Engineer: What surface does this nanobody cover on its target, an HPt domain-containing protein?

Target: MIYNLDKINEMAEGDMDFINSVISVFLDEVPQDLEGLEAALGQQNYEQVYQLAHKIKPNVDLLGMEQTRAVALQIETLGKNEANMNEIQAVFPVLKKDIHQVVSELKKDFNL

Starting binder: EVQLVESGGGLVQAGGSLRLSCVASGIDIGDHLMAWYRQPPGNERDWVATIYYGILLYADSVKGRFTVSRDNAKNTLYLQMNSLEPEDTATYYCWDKDNRIWGQGTLVTVSS

This is the structural model for those sequences.
Amino acid sequence: MIYNLDKINEMAEGDMDFINSVISVFLDEVPQDLEGLEAALGQQNYEQVYQLAHKIKPNVDLLGMEQTRAVALQIETLGKNEANMNEIQAVFPVLKKDIHQVVSELKKDFNL
Amino acid sequence: EVQLVESGGGLVQAGGSLRLSCVASGIDIGDHLMAWYRQPPGNERDWVATIYYGILLYADSVKGRFTVSRDNAKNTLYLQMNSLEPEDTATYYCWDKDNRIWGQGTLVTVSS
Repeated sequence: MIYNLDKINEMAEGDMDFINSVISVFLDEVPQDLEGLEAALGQQNYEQVYQLAHKIKPNVDLLGMEQTRAVALQIETLGKNEANMNEIQAVFPVLKKDIHQVVSELKKDFNL
Repeated sequence: EVQLVESGGGLVQAGGSLRLSCVASGIDIGDHLMAWYRQPPGNERDWVATIYYGILLYADSVKGRFTVSRDNAKNTLYLQMNSLEPEDTATYYCWDKDNRIWGQGTLVTVSS
């Protein structure tokens, strides 16, 4: 598994409503944000790259995806500085792969 | 020293609205996971809403009626409560996950 629930279990103190809310928001929003981020890369739209990476980052953080969070932070920082689209494009496939993997795992693990 | 101080509670008729405030001092809450909990009379403390960066999460019982937000310039967390029901009667608590600190609570009473 590429994700773990350690952070959100600690927060929830056994409240499944909170945990299910985190999963639901992730599945509803993150794939669309990723698709938008990919489109922004194709348009060299640094502002959208920054905003969408910034939005994705806390979602993967809540699921304990520390390497994926680091990639999202790198993309966010490069987008904010309007620097080096080639570097963003080089690391973006890692983010895409990880998000596609976690979406598949979450759907399987939560019978969705 | 970090302190959280809730205010804005009171008596309101069913269908009414209240806005709760939680003022933090001693730390910047802008990047913290912050939450509202409530404790109905004679019951356990229940999760209500969470804000973490741009992520907004709500318990099913309040979704669509309550809105959590924060104002980083005022270091203040808000809970806008609309369409209040008698079942919303509780003491409402502000919580900072990063510091594991609770406020003192503010009482909300919803009369029919």

Analyst: A mostly helical patch. Numbering each chain sequentially, the target offers nonpolar Met11, Phe18, Val22, Val25, Pro58 and Leu62, alongside acidic Glu10, Asp17 and Asp61. The binder's CDR2 covers much of it, with CDR1, CDR3 and framework residues gathered around Met11 and Asp17. All structures and outcomes here are computed, and none is measured.

Engineer: Which way does affinity move with Leu57Phe in CDR2?

Analyst: Upward, by prediction. Leucine already lies against the target's Phe18, Ser21, Val22 and Val25. Phenylalanine keeps all four and reaches Leu62, so the ring probably fills this greasy area more fully. This becomes the best design so far.

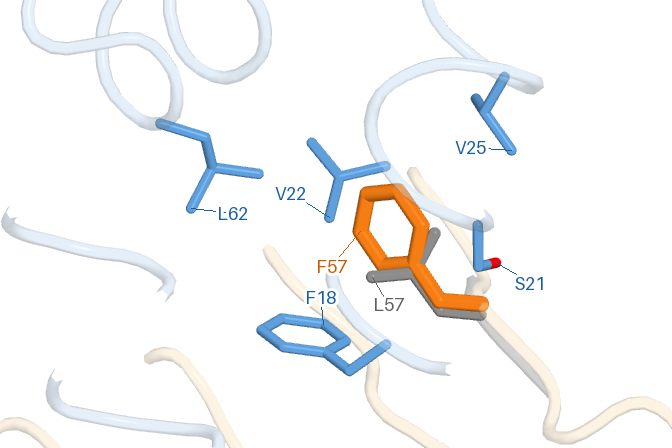
Leu57Phe near the target's Phe18, Val22, Val25 and Leu62, with the old side chain gray, the new orange and target residues blue. Each close-up shows one of several predicted models, with close polar atoms joined by dashes; the discussion ignores those that don't recur across predictions.

Engineer: True or false: adding Arg100Lys in CDR3 makes it bind less tightly.

Analyst: False; predicted binding is roughly equal. Arginine forms a salt bridge with the target's Glu10, while lysine finds no lasting partner, so that bridge seems to contribute little. Arginine stays.

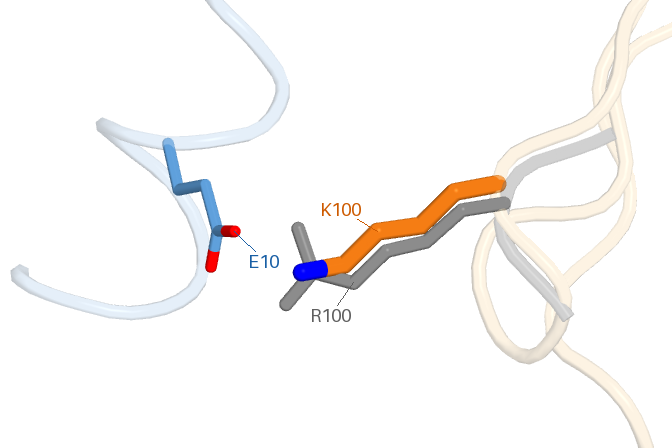
Arg100Lys beside the target's Glu10.

Engineer: How would Thr50Ile, Tyr52Arg, Tyr53Arg and Phe57Ser together change the interaction?

Analyst: They are predicted to weaken it greatly, and the mutant has no reliable placement. Three CDR2 rings that covered the target's Phe18, Pro58 and Leu62 give way to charged or small polar groups. That plausibly spoils the nonpolar fit, though no single substitution can be blamed.

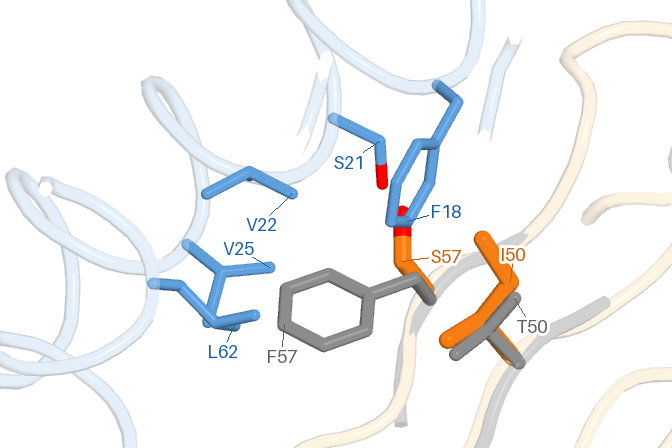
Phe57Ser and Thr50Ile laid onto the earlier pose, near the target's Phe18, Val22 and Leu62.

Engineer: Does combining Thr50Met, Phe57Met, Tyr58Leu and Arg100Lys give the target a stronger partner than the best design so far?

Analyst: No, a weaker one in the prediction. The binder's Met50 adds contact with the target's Met11 and Leu62, and both Lys97 and Lys100 pair with Glu10. But position 57 loses Leu62, and the binder's Trp47 loses Ser21. The gains may not make up for giving up the ring.

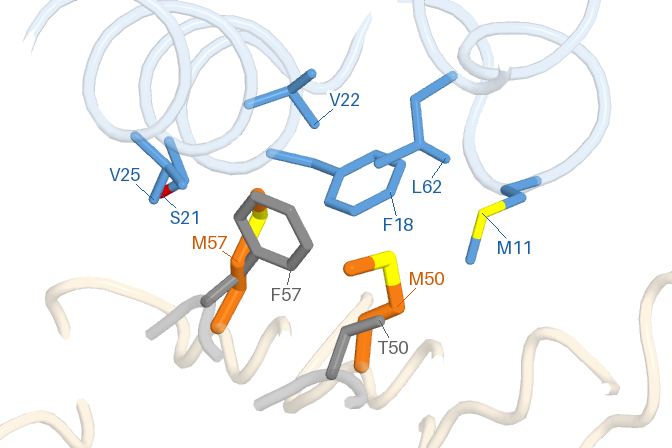
Phe57Met and Thr50Met among the target's Met11, Phe18, Val22 and Leu62.

Engineer: I'm deciding whether to order Leu33Trp, in CDR1. Does it bind better or worse?

Analyst: Far worse, as modelled. Leucine touches the target's Met11, and tryptophan extends to Phe18 and Leu62 as well. The added contacts don't explain the drop; the double ring may be too bulky for this setting.

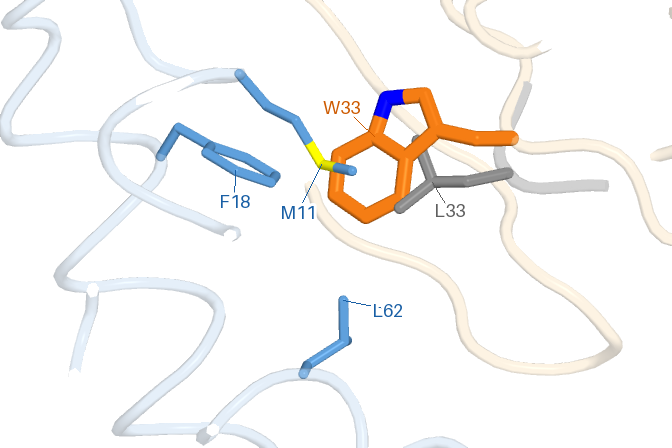
Leu33Trp beside the target's Met11, Phe18 and Leu62.

Engineer: Where does affinity go with Tyr52Asn?

Analyst: Sharply downward in the prediction, with no dependable binding position. This CDR2 tyrosine rests on the target's Pro58 and Leu62 and hydrogen-bonds to Asp61. Asparagine can form hydrogen bonds too, but probably lacks the reach and nonpolar surface.

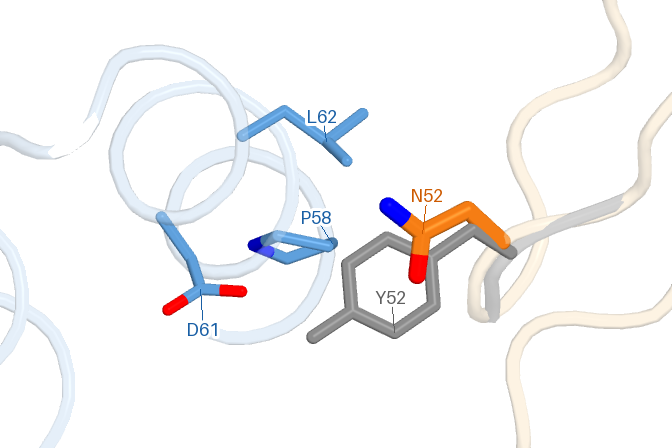
Tyr52Asn laid onto the earlier pose, near the target's Pro58, Asp61 and Leu62.

Engineer: True or false: the mutant with Tyr52Val, Ile55Gln, Phe57Lys and Arg100Tyr binds less tightly.

Analyst: True, far less tightly by prediction, and its placement is uncertain. It gives up the ring at 52, turns polar beside the target's Pro58 and brings a charge toward Phe18 and Val22. Any of these could contribute.

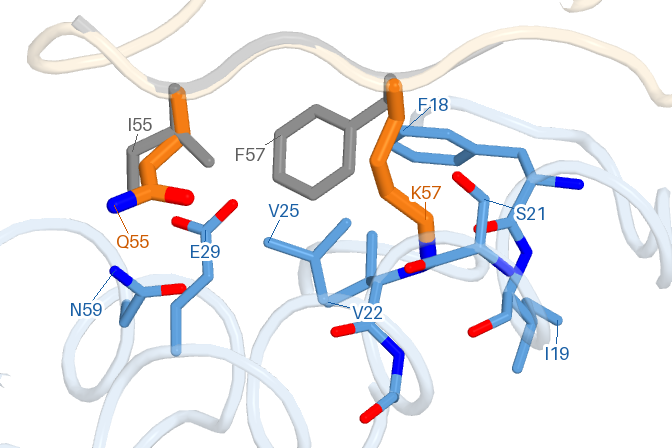
Phe57Lys and Ile55Gln laid onto the earlier pose, near the target's Phe18, Val22, Val25 and Asn59.

Engineer: What would Gly54Glu in CDR2 do to the interaction?

Analyst: It is expected to strengthen it. The binder's glycine makes no regular contact, whereas glutamate hydrogen-bonds to the target's His54. Histidine can donate to a carboxylate, and that new link likely explains the gain. The best design so far now includes Glu54.

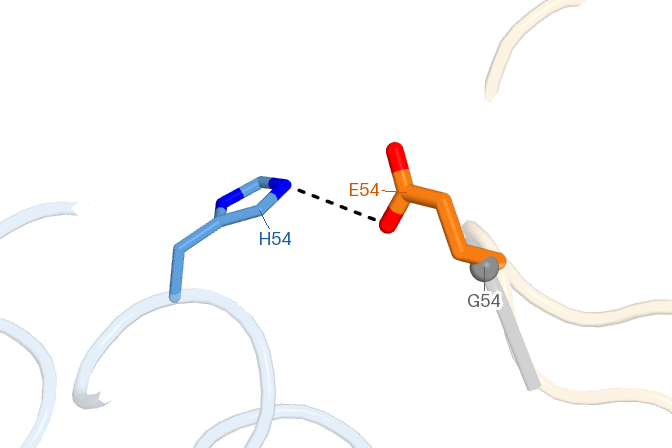
The binder's Gly54Glu beside the target's His54.

Engineer: Do Tyr52Phe, Ile55Ala, Phe57His and Tyr58Ser make a stronger partner?

Analyst: No, a much weaker one is predicted, without a trustworthy arrangement on the target. These CDR2 substitutions remove the hydroxyl suited to the target's Asp61, shrink the side chain over Pro58 and put a more polar ring by Phe18. Their effects can't be separated.

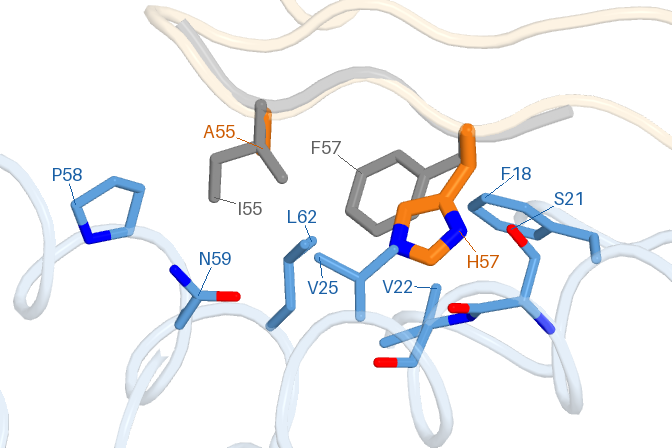
Phe57His and Ile55Ala laid onto the earlier pose, near the target's Phe18, Val22, Pro58 and Asn59.

Engineer: Suppose I order Tyr52Trp. Is that better or worse than the best design so far?

Analyst: Much worse in predicted binding, and the mutant doesn't settle convincingly on the target. Tyrosine combines a fit against the target's Pro58 and Leu62 with its bond to Asp61. A broader ring without the hydroxyl may not manage that in this design.

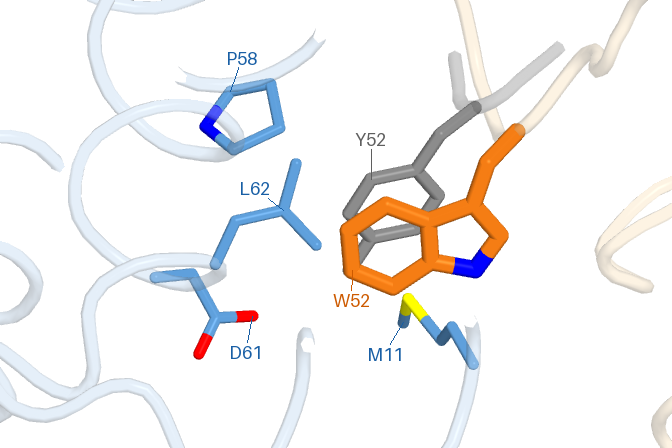
Tyr52Trp near the target's Met11, Pro58, Asp61 and Leu62.

Engineer: Which direction does affinity take with Lys97Gly in CDR3?

Analyst: Nowhere; the prediction stays about level. Lysine leans on the target's Met11, which glycine only grazes, and the binder's Arg100 loses its salt bridge. Perhaps in compensation, the binder's Trp95 hydrogen-bonds to Met11's backbone and Leu33 reaches Phe18. Lysine remains for now.

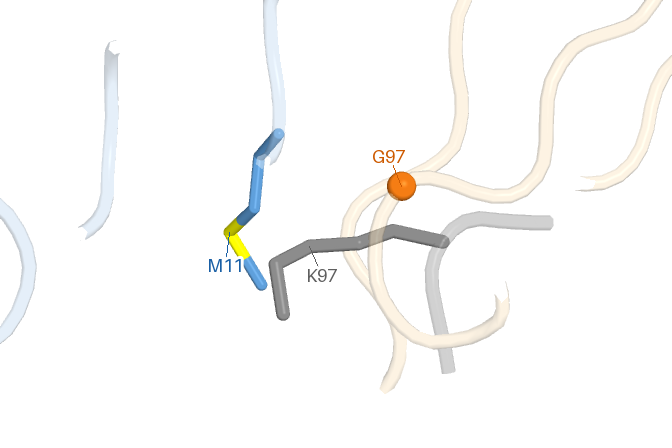
Lys97Gly beside the target's Met11.

Engineer: True or false: Ile55Leu in CDR2 loosens binding.

Analyst: False; computed binding is much the same. Both side chains sit against the target's Pro58 and Asn59, and they match in size and greasiness, so branching seems unimportant here. The best design so far is unchanged.

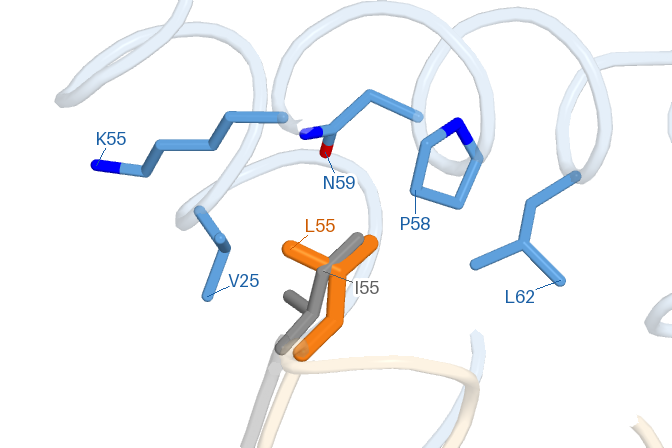
Ile55Leu near the target's Pro58 and Asn59.

Engineer: How would His32Asp, Leu33Phe, Ile55Leu and Lys97Gly together affect the interaction?

Analyst: They are predicted to strengthen it, and all four carry forward. In CDR1, Asp32 stays clear of the target, while Phe33 extends from the target's Met11 to Ala12, Phe18 and Leu62. The binder's Trp95 and Arg100 hydrogen-bond to the backbone of Met11 and Glu10 respectively, and the salt bridge goes.

The substitutions at 55 and 97 are each neutral alone, so Phe33, slimmer than tryptophan, is a plausible contributor. No mutant isolates it, though.

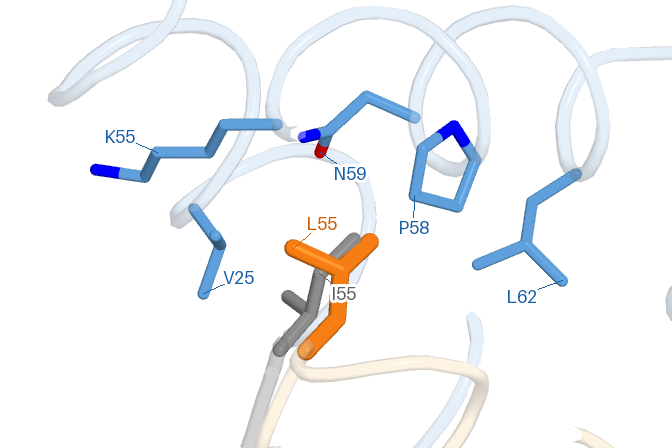
Ile55Leu near the target's Val25, Pro58, Asn59 and Leu62.

Engineer: Does the target get a stronger partner from Phe33Met, Leu55Phe, Phe57Leu and Arg100Trp?

Analyst: No, a far weaker one by prediction, with no clear docking position. Both phenylalanines that meet the target's Phe18 and Leu62 are gone, while bulkier groups arrive at 55 and 100. Lost nonpolar contact and crowding are both possible causes.

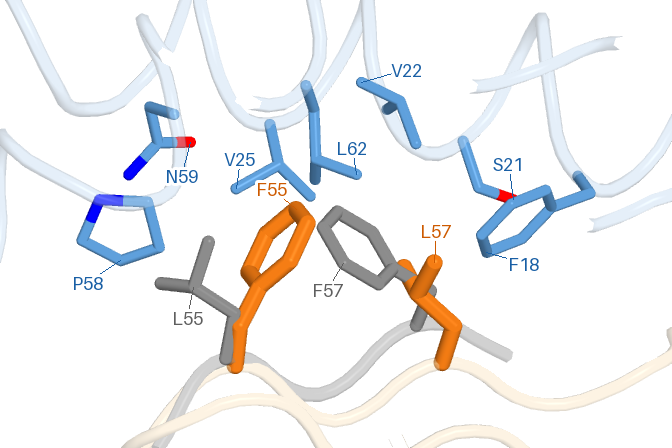
Phe57Leu and Leu55Phe near the target's Phe18, Val22, Pro58 and Leu62.

Engineer: If I order Gly30Ser, Tyr52Trp and Asp98Ile together, does binding get better or worse?

Analyst: Better, as modelled, making this the best design so far. Ser30 in CDR1 has no persistent target contact. Trp52 keeps the target's Pro58 and Leu62, trading the hydrogen bond with Asp61 for one with Pro58's backbone. In CDR3, aspartate only brushed the target's Met11, whereas nonpolar Ile98 nestles against it.

The credit can't be divided. Since Tyr52Trp alone fares badly in an earlier design, its effect apparently depends on the surrounding residues.

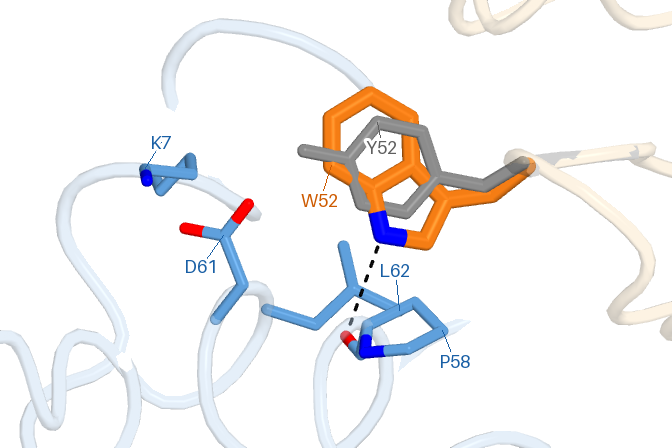
Tyr52Trp near the target's Lys7, Pro58, Asp61 and Leu62.

Engineer: Which way does Gly97Leu move affinity?

Analyst: Steeply downward, the prediction says. Leucine presses on the target's Met11 where glycine hardly reached. But the binder's Phe33 loses Ala12 and Leu62, and Trp52 loses its backbone hydrogen bond, suggesting that the new side chain shifts the fit.

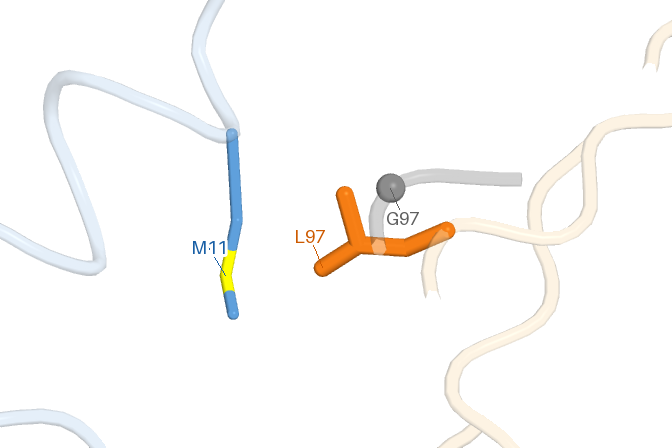
Gly97Leu against the target's Met11.

Engineer: True or false: the smaller Gly97Ala binds less tightly than the best design so far.

Analyst: True, and the predicted loss is large. Alanine also meets the target's Met11, but the binder's Phe33 loses Ala12, Trp52 loses its bond to Pro58, and Glu54 loses its bond to His54. Earlier designs tolerate lysine here, so the need for glycine's small size or flexibility probably comes with the remodelled surroundings.

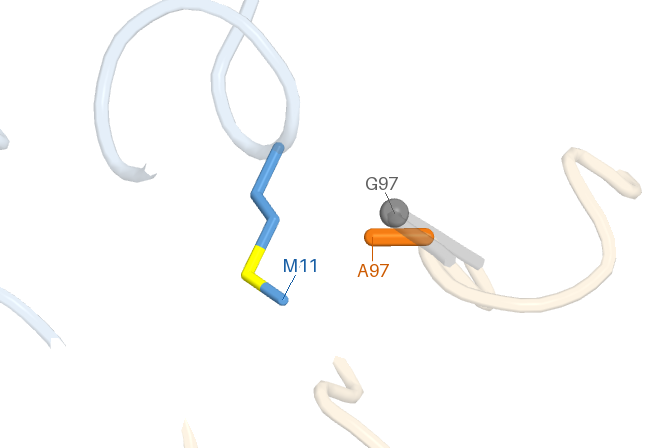
Gly97Ala against the target's Met11.

Engineer: What would Leu55Tyr, Leu56Ile and Ile98Ala do to the interaction?

Analyst: They are expected to weaken it severely, leaving its geometry unresolved. Tyrosine may crowd the target's Pro58 and Asn59, and alanine offers Met11 less surface. The binder's Leu56 only skimmed Val25, but a role for that substitution can't be excluded.

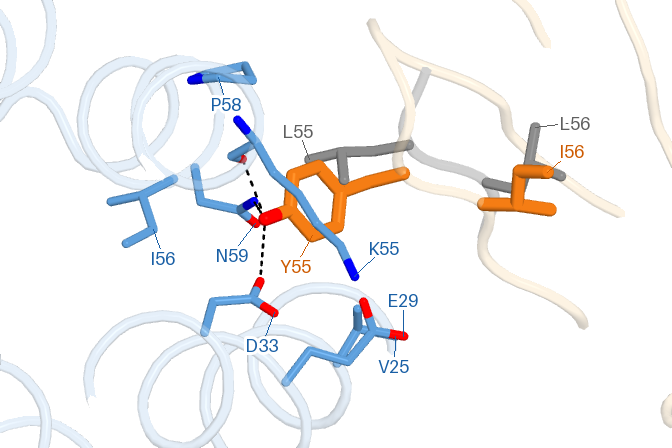
Leu55Tyr and Leu56Ile near the target's Val25, Glu29, Pro58 and Asn59.

Engineer: Does Tyr58Gln in CDR2 give the target a stronger partner?

Analyst: No, an equivalent one by prediction. Either side chain makes only glancing contact with the target's Ser21, so there seems little to gain or lose. Tyrosine stays.

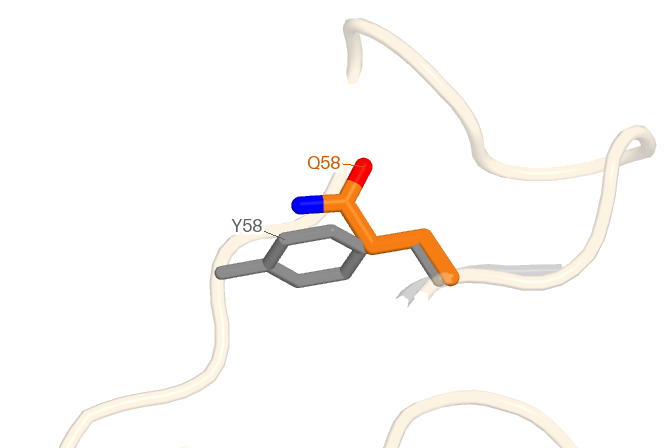
Tyr58Gln, with no target residue close enough to be drawn.

Engineer: Which design comes out best overall?

Analyst: The one carrying Gly30Ser, His32Asp, Leu33Phe, Tyr52Trp, Gly54Glu, Ile55Leu, Leu57Phe, Lys97Gly and Asp98Ile. It is predicted to bind far better than the start, with a confidently modelled interface.

Final binder: EVQLVESGGGLVQAGGSLRLSCVASGIDISDDFMAWYRQPPGNERDWVATIWYELLFYADSVKGRFTVSRDNAKNTLYLQMNSLEPEDTATYYCWDGINRIWGQGTLVTVSS

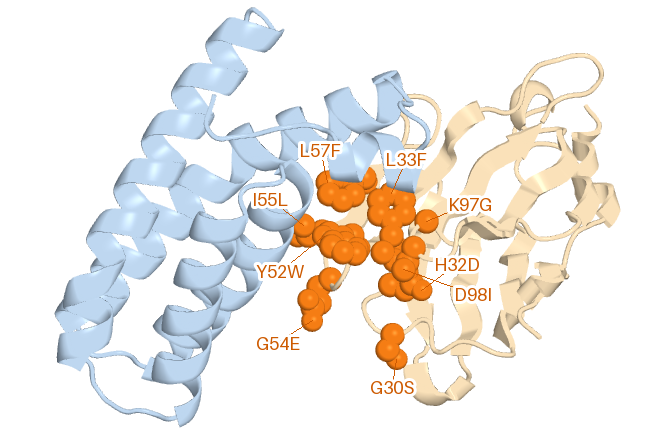
The whole final complex, with the target pale blue, the binder pale orange and side chains that differ from the start as orange spheres.

Engineer: So what does this target want from a binder?

Analyst: The predictions favor well-fitted nonpolar coverage. Phenylalanine at the binder's position 57 spans the target's Phe18, Val22, Val25 and Leu62, with Trp47 and Thr50 also on Phe18. Phe33 and Ile98, each favored as part of a combination, cover the target's Met11. Its Pro58 takes the binder's Tyr53, leucine or isoleucine at 55, and an aromatic hydrogen-bond donor at 52: tyrosine in the earlier designs, tryptophan in the final one.

They also favor the binder's Glu54 facing the target's His54, and Gly97 in the final design. The binder's Trp95 and Arg100 bond to the target's backbone, while the salt bridge to Glu10 appears dispensable and the binder's position 58 accepts glutamine.

They disfavor combinations that swap the CDR2 rings for small or charged groups, asparagine at 52, and, in the designs where they appear, tryptophan at 33 and alanine or leucine at 97. Extra contact seems to help only when the neighbouring residues can accommodate it.